Q: The target is UPF0235 protein DEP45_04715, from the Terrabacteria group.

Target sequence: MAVVAAVKIPLKVIPGAPKDEIVGWRGEDLTVKITAPPVEGRANEHVRRYLAEVFGVSPADVTLLTGETSRRKTVQISGLSAAEAQERLRPHLS

Starting binder: SLEEEFRREFELVERLDGEYAEWLRDFLRRVRNMPAKYRRLGLELFERMRAAVERGEDPSDVYLDFEPSDEEAYAFDRAFWRAR

Backbone model:
Amino acid sequence: MAVVAAVKIPLKVIPGAPKDEIVGWRGEDLTVKITAPPVEGRANEHVRRYLAEVFGVSPADVTLLTGETSRRKTVQISGLSAAEAQERLRPHLS
Amino acid sequence: SLEEEFRREFELVERLDGEYAEWLRDFLRRVRNMPAKYRRLGLELFERMRAAVERGEDPSDVYLDFEPSDEEAYAFDRAFWRAR
């Protein structure tokens, strides 16, 4: 049976930073720094891989819903409830 | 002039040490090579980042707070990363 749970996360992505990092919530957006440049989809692919690592899921489970050409993006993480996503994010927020 | 401001900033950034110094030098080089319409803005952003590093702060936090409209931010980012 497919897992019904999924969570949508609004992001603000800062490309080309010195290192990957979850900065935290700034307003309603989860702010994330990544090292990849915003060129030819590299930032978007890097965001998917980094968030997969943070949330402990496959990159295939992280889907970019909006913001392909914007710092402000929305991703969906399949296979996690909102509560599970919050728990996996918590160690990165302090 | 803008050219003199860039020369001055290159001299300053070359003196920086620490974990962000190379990142900042690369940033200024790219700003220098951006299309003319972005150079003033990029230089102003750089100056704030250099000041942050001088205070021991992460310069990418300054870049985080740089919020023109989403369209302007994206256009700037693409021009910046296409510059060599």
């Amino acid at each position: 049976m497919a897992v019904v749970a999924a969570v949508k996360i609004p992001l603000k992505v800062i490309p080309g930073a010195p290192k990957d990092e979850i900065v935290g919530w700034r307003g309603e957006d989860l702010t994330v720094k990544i090292t990849a440049p915003p060129v030819e989809g590299r930032a978007n692919e890097h965001v998917r891989r980094y968030l997969a690592e943070v949330f402990g899921v496959s990159p295939a489970d992280v889907t970019l819903l909006t913001g392909e050409t914007s710092r402000r993006k929305t991703v969906q993480i399949s296979g996690l409830s909102a509560a599970e996503a919050q728990e996996r994010l918590r160690p990165h927020l302090s | 002039s803008l050219e003199e401001e860039f020369r001055r900033e290159f001299e300053l950034v070359e003196r920086l040490d620490g974990e962000y110094a190379e990142w900042l030098r690369d940033f200024l080089r790219r700003v220098r090579n951006m299309p003319a319409k972005y150079r003033r803005l990029g230089l102003e952003l750089f100056e704030r980042m250099r000041a942050a590093v001088e205070r021991g702060e992460d310069p990418s936090d300054v870049y985080l707070d740089f919020e023109p409209s989403d369209e302007e931010a994206y256009a700037f980012d693409r021009a910046f990363w296409r510059a060599r």

A: Every structure and binding outcome here comes from computation rather than experiment.

Q: If the first trial changes binder Ser60 to Trp, is the complex predicted to be more or less stable?

A: Less stable. Position 60 is in the binder's fourth helix. Neither version has a reliable placement on the target, so contacts cannot explain the drop. The starting design remains the baseline.

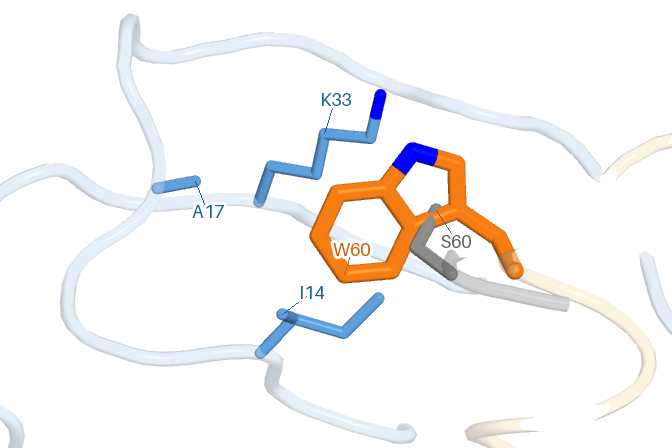
Ser60 to Trp near target Ile14, Ala17 and Lys33, with the old binder overlaid on the new pose, the old side chain gray, the new one orange and target residues blue. Here and below, any dashes link polar atoms that lie close in one sampled model; the discussion ignores those that don't recur across predictions.

Q: What does Phe66 to Glu, in a binder loop, do to predicted affinity?

A: It reduces it. An aromatic ring gives way to an acid, but the pose is uncertain before and after, leaving the cause unknown. The baseline stays.

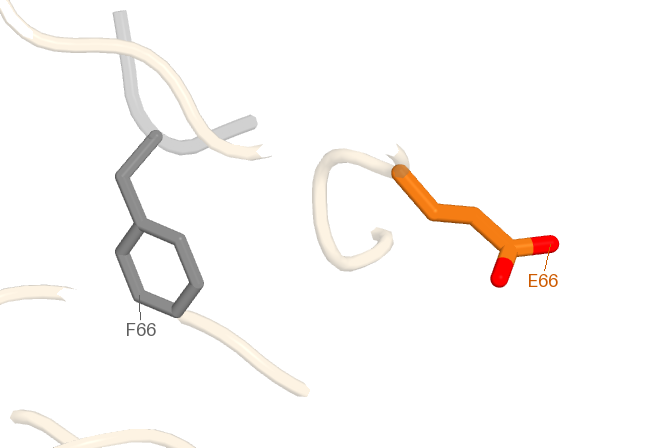
Phe66 to Glu, old binder overlaid on the new pose, with no target residue close enough to draw.

Q: Is Leu64 to Asp, in the fourth helix, a predicted improvement?

A: No, it is a step backward and is dropped. Aspartate is charged and generally suits helices less than leucine does, but there is still no trustworthy interface to interpret.

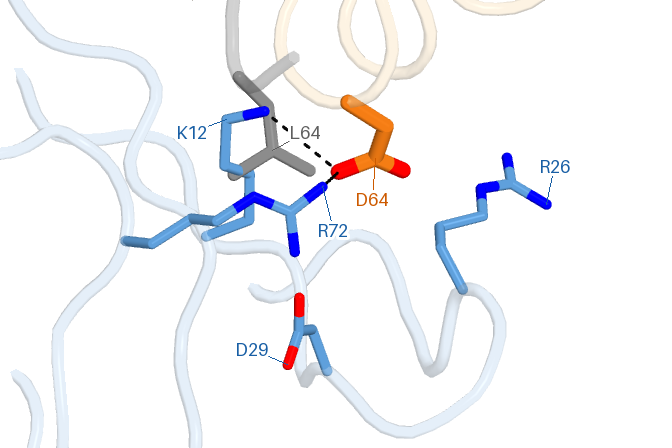
Leu64 to Asp, old binder overlaid on the new pose, near target Lys12, Arg26, Asp29 and Arg72.

Q: Suppose I order Tyr38 to Phe, Val53 to Ala, Tyr63 to Met and Trp81 to Ala together. Should I expect better or worse binding?

A: Far better, by prediction, and this becomes the baseline. A credible pose appears, with binder Met63 in the fourth helix packing against target Ile14, and Ala81 in the fifth grazing target Pro37, Pro38 and Val39. Binder Phe38 and Ala53, in the third helix, make no consistent contact. Removing bulky rings may let the surfaces meet, though no single mutation can take the credit.

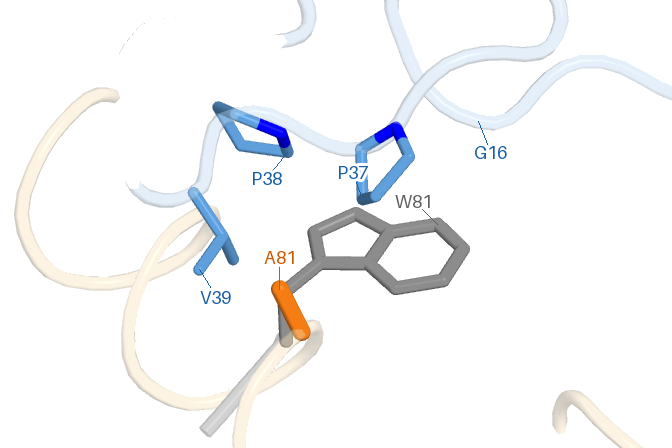
Trp81 to Ala with target Gly16, Pro37, Pro38 and Val39.

Q: With Tyr20 to Asp in the binder's second helix, is the modelled complex more or less stable?

A: Less stable, so Tyr20 stays. Its ring rests against target Pro18, which the short aspartate hardly reaches. The loss of packing need not be the cause, since the negative charge itself may be unwelcome here.

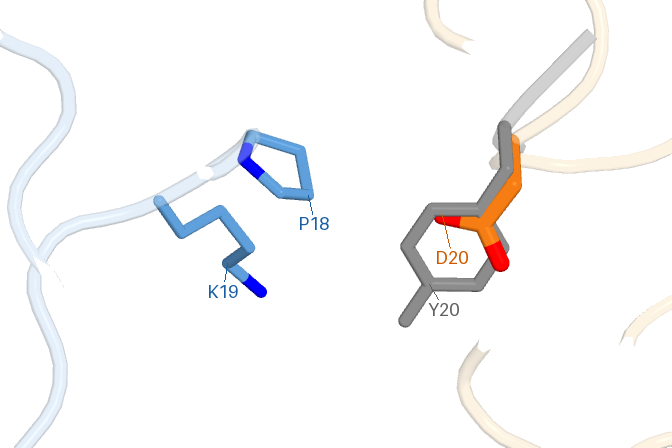
Tyr20 to Asp with target Pro18 and Lys19.

Q: What happens to predicted affinity with Tyr20 to Glu, Asp61 to Glu, Asp70 to Asn and Asp77 to Glu?

A: It falls sharply, and the set is discarded. In the baseline, binder Tyr20 meets target Pro18, and Asp61 forms a salt bridge with target Lys33. In the fifth helix, Asp70 brushes target Ser70 and Arg72, while Asp77 lies against target Pro15 and Pro38 and pairs with Arg71. The variant has no dependable pose. Longer acids might misplace their charges, but the effects cannot be separated.

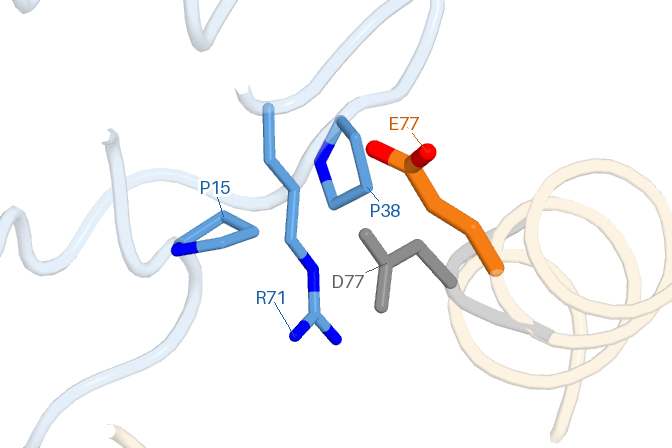
Asp77 to Glu, overlaid on the baseline pose, with target Pro15, Pro38 and Arg71.

Q: Does Leu64 to Phe improve on the baseline in the predictions?

A: No, it is a large step backward, and Leu64 stays. Leucine packs against Val23 and Arg26 on the target's strands. Phenylalanine adds target Ile14, Thr31 and Lys33, and binder Glu67 gains a salt bridge to target Lys12. These gains do not explain the drop. Perhaps the rigid ring fits this surface awkwardly, however much of it is touched.

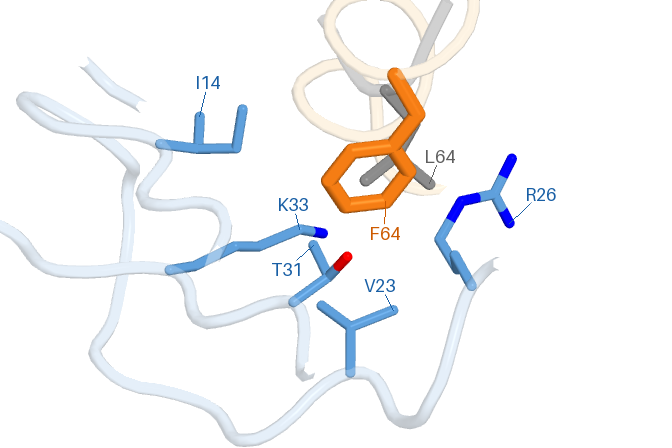
Leu64 to Phe with target Ile14, Val23, Arg26, Thr31 and Lys33.

Q: Would a Phe80 to Leu variant be expected to bind better or worse?

A: Better in the model, making it the new baseline. Neither side chain at this fifth-helix position consistently touches the target. Elsewhere, binder Ser60 gains packing against target Ala17, and Asp77 loses it against target Pro38. The benefit may be indirect, through how the helix settles.

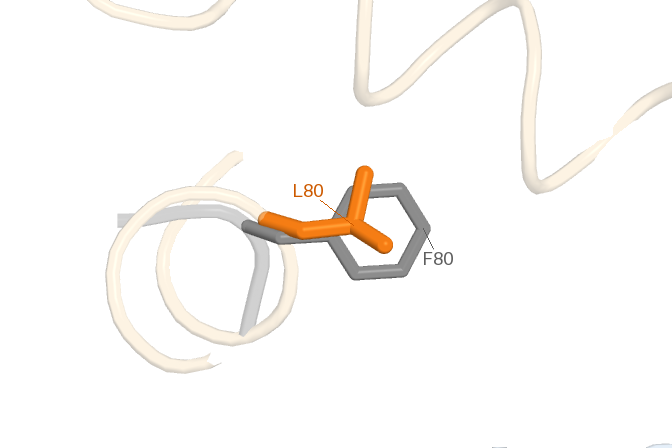
Phe80 to Leu, with no target residue close enough to draw.

Q: If Tyr20 to Asp goes into this baseline, is the predicted complex more or less stable?

A: Less stable again, and it is not kept. Packing against target Pro18 fades to a light touch, and binder Ser60 shifts from target Ala17 to Lys33. The repeat suggests that aspartate suits this position poorly.

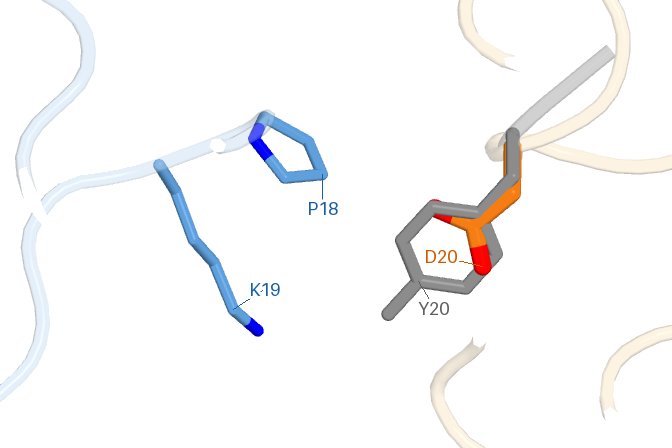
Tyr20 to Asp in the Leu80 binder, with target Pro18 and Lys19.

Q: What does Glu47 to Arg do to computed affinity?

A: It leaves it about the same. Neither residue at this third-helix position holds a contact with the target, which probably explains why reversing the charge matters so little. The baseline keeps Glu47.

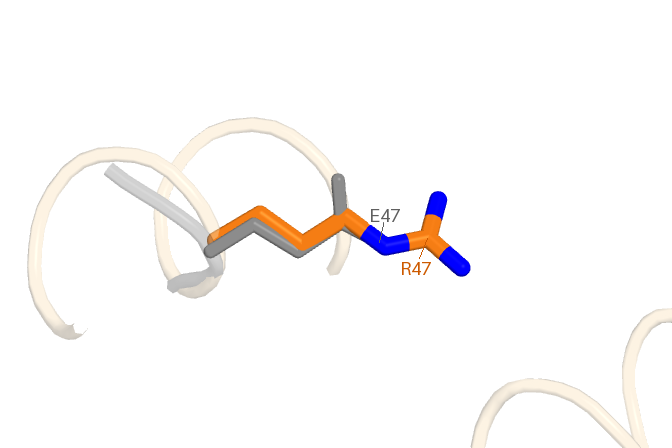
Glu47 to Arg, with no target residue close enough to draw.

Q: Is Met63 to Thr predicted to be an improvement?

A: No, it is a major setback, so Met63 stays. Methionine packs against target Ile14, whereas threonine only skims Ile14 and Arg71. Binder Leu64 also moves from target Val23 to Ile14, and Ser60 from target Ala17 to Lys33. A long, flexible, nonpolar side chain probably covers the isoleucine in a way that a short, polar one cannot.

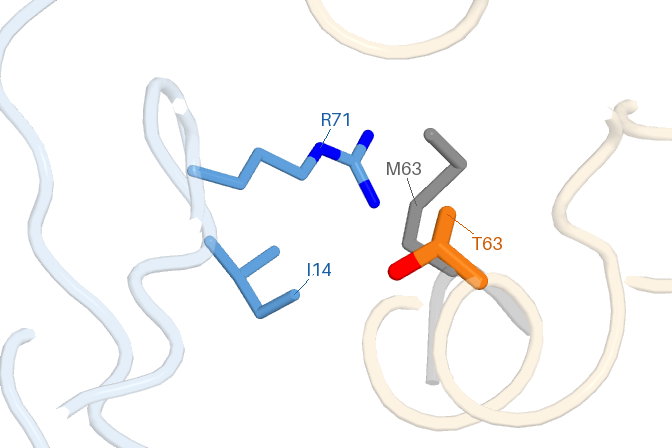
Met63 to Thr with target Ile14 and Arg71.

Q: I am considering Glu67 to Trp, in the loop after the fourth helix. Is modelled binding better or worse?

A: Better, and it is carried forward. Glutamate has no lasting target contact in the baseline, and tryptophan only brushes target Arg71. However, binder Met63 gains a backbone hydrogen bond to Arg71, Leu64 gains packing against target Ile14, and Ser60 trades target Ala17 for Lys33. The ring may help mainly by reseating its neighbours.

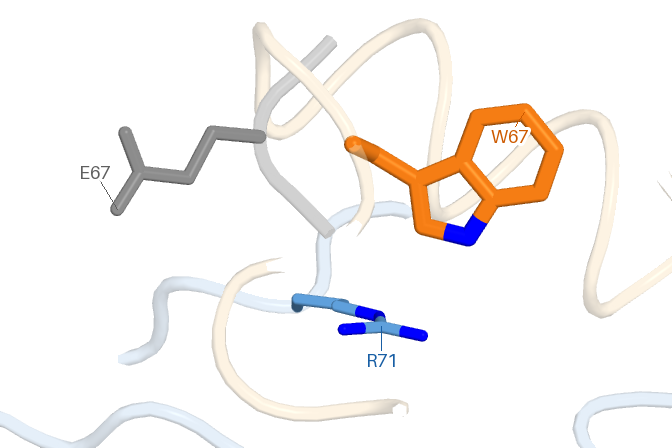
Glu67 to Trp with target Arg71.

Q: Would Arg78 to Val, in the fifth helix, make the computed complex more or less stable?

A: More stable, and it joins the baseline. Both side chains pack against target Pro38, but with valine, binder Ala81 does so too. A compact nonpolar residue plausibly suits the proline ring and lets the helix lie closer.

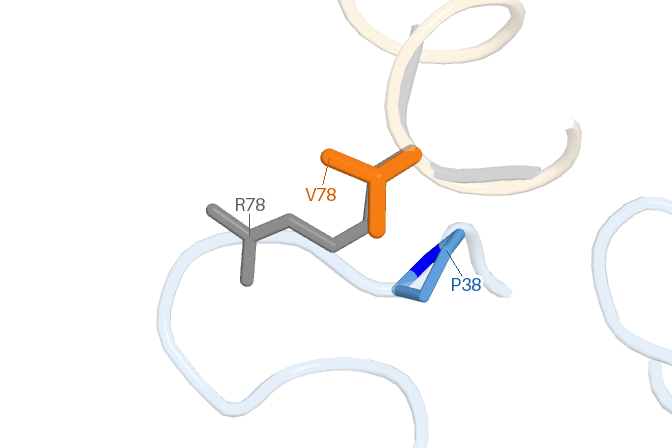
Arg78 to Val with target Pro38.

Q: How does predicted affinity respond to Tyr20 to Phe, Asp58 to Phe, Asp61 to Ser and Asp65 to Tyr?

A: It drops steeply, and the baseline stands. Before the change, binder Tyr20 meets target Pro18, Asp58 and Asp61 form salt bridges with target Lys33, and Asp65 pairs with target Arg26. Loop residue Asp58 also sits near the like charge of target Glu21. Afterward, no reliable pose remains. Stripping away the acids that face these basic residues is a likely cause, though no mutation is isolated.

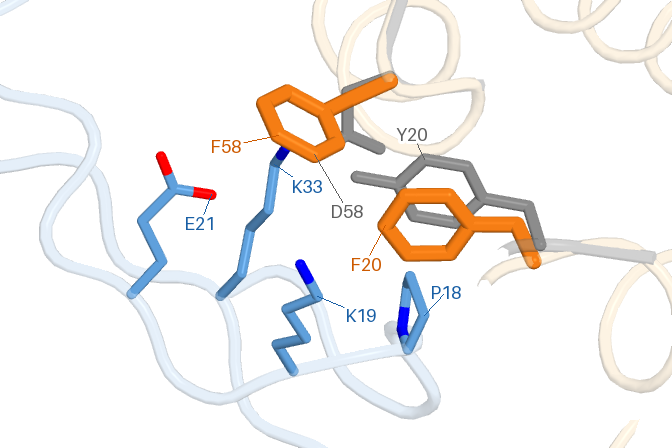
Asp58 to Phe and Tyr20 to Phe, overlaid on the baseline pose, with target Pro18, Lys19, Glu21 and Lys33.

Q: Are Asp61 to Ser, Leu64 to Val, Asp70 to Ser and Tyr74 to Glu together a predicted improvement?

A: No, they are far worse and are left out. Binder position 61 trades its salt bridge to target Lys33 for a hydrogen bond, and position 70 loses its packing and salt bridge with target Lys12. Val64 keeps target Ile14 and Arg26, adding Thr31 and a backbone hydrogen bond to Lys12. In the fifth helix, Tyr74 lies across target Pro38, Thr69 and Ser70; glutamate keeps only Ser70 of these, hydrogen bonding to it and to the Arg71 backbone.

Binder Val78 and Ala81 also leave target Pro38, while Ser60 gains target Ala17 and Asp65 pairs with target Lys12. The new contacts apparently fail to repay the lost charge pairs and proline packing, but the blame cannot be divided.

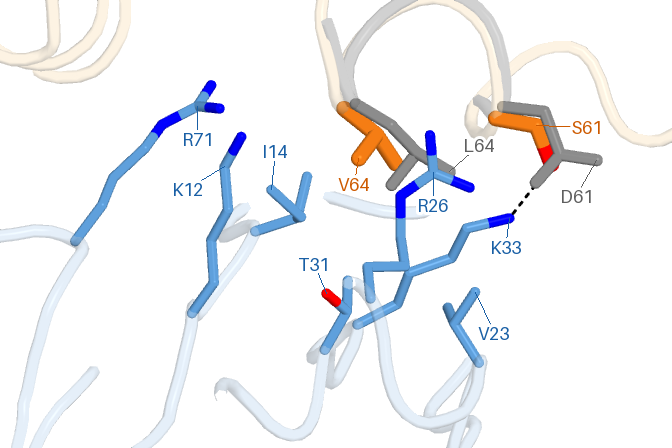
Leu64 to Val and Asp61 to Ser with target Lys12, Ile14, Val23, Arg26, Thr31, Lys33 and Arg71.

Q: If I order Asp77 to Thr, is binding expected to be better or worse?

A: Worse by prediction, so Asp77 stays. Aspartate packs against target Pro15 and forms a salt bridge with Arg71, while neutral threonine just grazes Pro15 and Pro38. Binder Asp70 picks up the Arg71 bridge but loses packing against target Lys12, Leu64 gains a backbone hydrogen bond to Lys12, and Ala81 loses target Pro38. A short acid seems well placed to hold this helix against the target's loops.

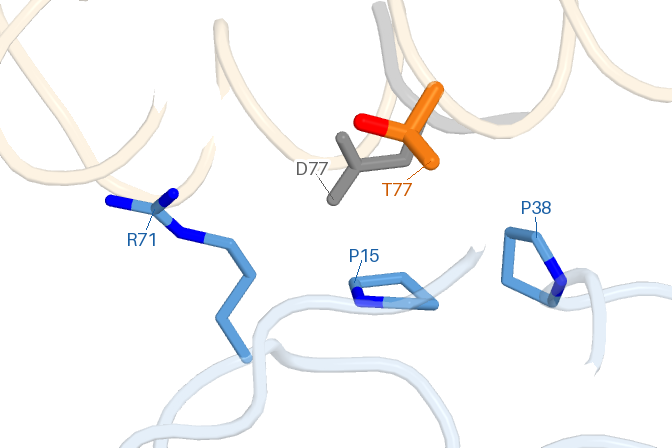
Asp77 to Thr with target Pro15, Pro38 and Arg71.

Q: With Asp65 to Glu, is the modelled complex more or less stable?

A: About equally stable, and Asp65 is retained. Either acid at this loop position pairs with target Arg26, suggesting that charge matters more than length here. Binder Asp70 gains a salt bridge to target Arg72 without clear benefit.

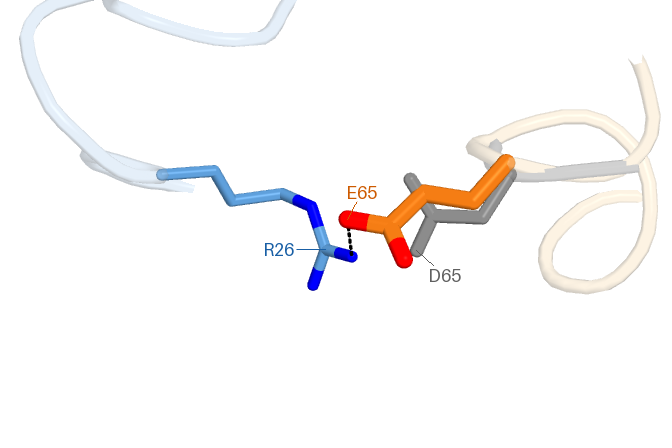
Asp65 to Glu with target Arg26.

Q: What do Trp23 to Tyr, Ser60 to Asp, Asp77 to Glu and Val78 to Ala do to predicted affinity?

A: They reduce it greatly, and none is kept. In the baseline, binder Trp23 in the second helix hydrogen bonds to the target's Gly16 backbone and packs against Ala17 and Pro18. Binder Ser60 touches target Pro18 and hydrogen bonds to Lys33, Asp77 meets target Pro15 and Arg71, and Val78 covers target Pro38. The variant cannot be placed with confidence. Disturbing several anchors together may be too much, but their individual costs are unknown.

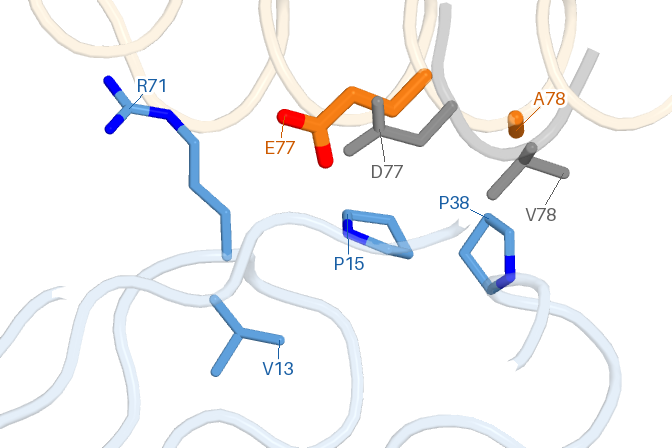
Asp77 to Glu and Val78 to Ala, overlaid on the baseline pose, with target Val13, Pro15, Pro38 and Arg71.

Q: Is Tyr20 to Arg an improvement in the predictions?

A: No, it is on par, and Tyr20 stays. Arginine gives up the Pro18 packing and finds no stable target contact, while binder Leu64 gains target Val23 and Asp70 pairs with target Arg72. The ring therefore looks dispensable, and aspartate's penalty may reflect its charge or its weaker preference for helices.

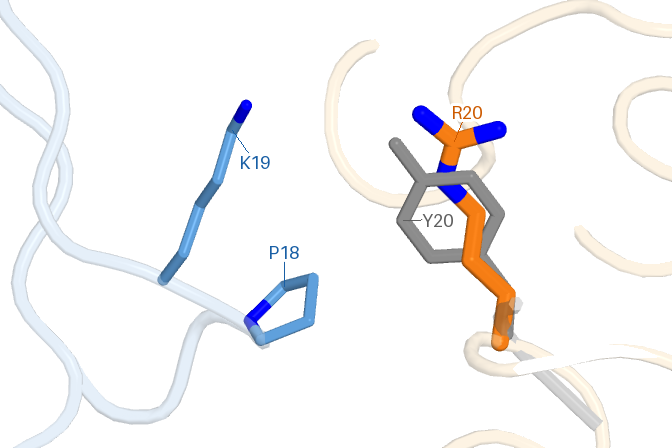
Tyr20 to Arg with target Pro18 and Lys19.

Q: Which design comes out best overall?

A: The one carrying Tyr38 to Phe, Val53 to Ala, Tyr63 to Met, Glu67 to Trp, Arg78 to Val, Phe80 to Leu and Trp81 to Ala. It is predicted to bind far better than the start, with a confidently modelled interface.

Final sequence: SLEEEFRREFELVERLDGEYAEWLRDFLRRVRNMPAKFRRLGLELFERMRAAAERGEDPSDVMLDFWPSDEEAYAFDVALARAR

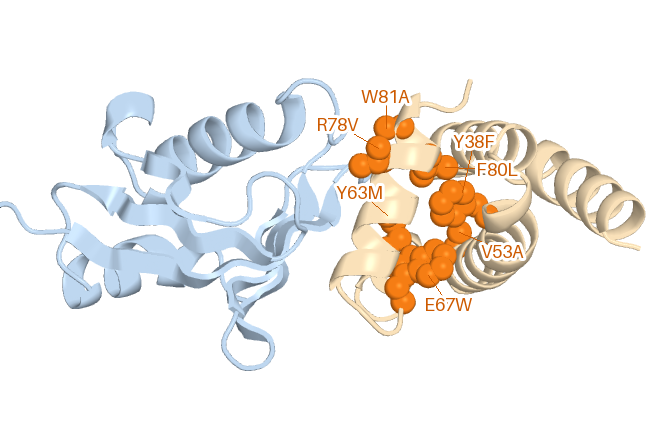
The whole final complex, with the target pale blue, the binder pale orange and side chains that differ from the start as orange spheres.

Q: What does this target want from a binder?

A: The predictions favor nonpolar packing surrounded by acids. Binder Met63 and Leu64, both flexible and aliphatic, cover target Ile14. Tyr74 and the compact Val78 and Ala81 gather around target Pro38, while Trp23 and the small, polar Ser60 meet the loop carrying target Pro18. Trp67 and Leu80 seem to help indirectly.

Acidic binder residues match the target's basic ones: Glu19 with Lys19, Asp58 and Asp61 with Lys33, either acid at 65 with Arg26, Asp70 with Lys12, and Asp77 with Arg71. Of these, the need for an acid has single-mutation support only at 77.

The predictions disfavor Asp at 20, Thr at 63 or 77, Phe at 64, and combinations that replace several interface aspartates at once.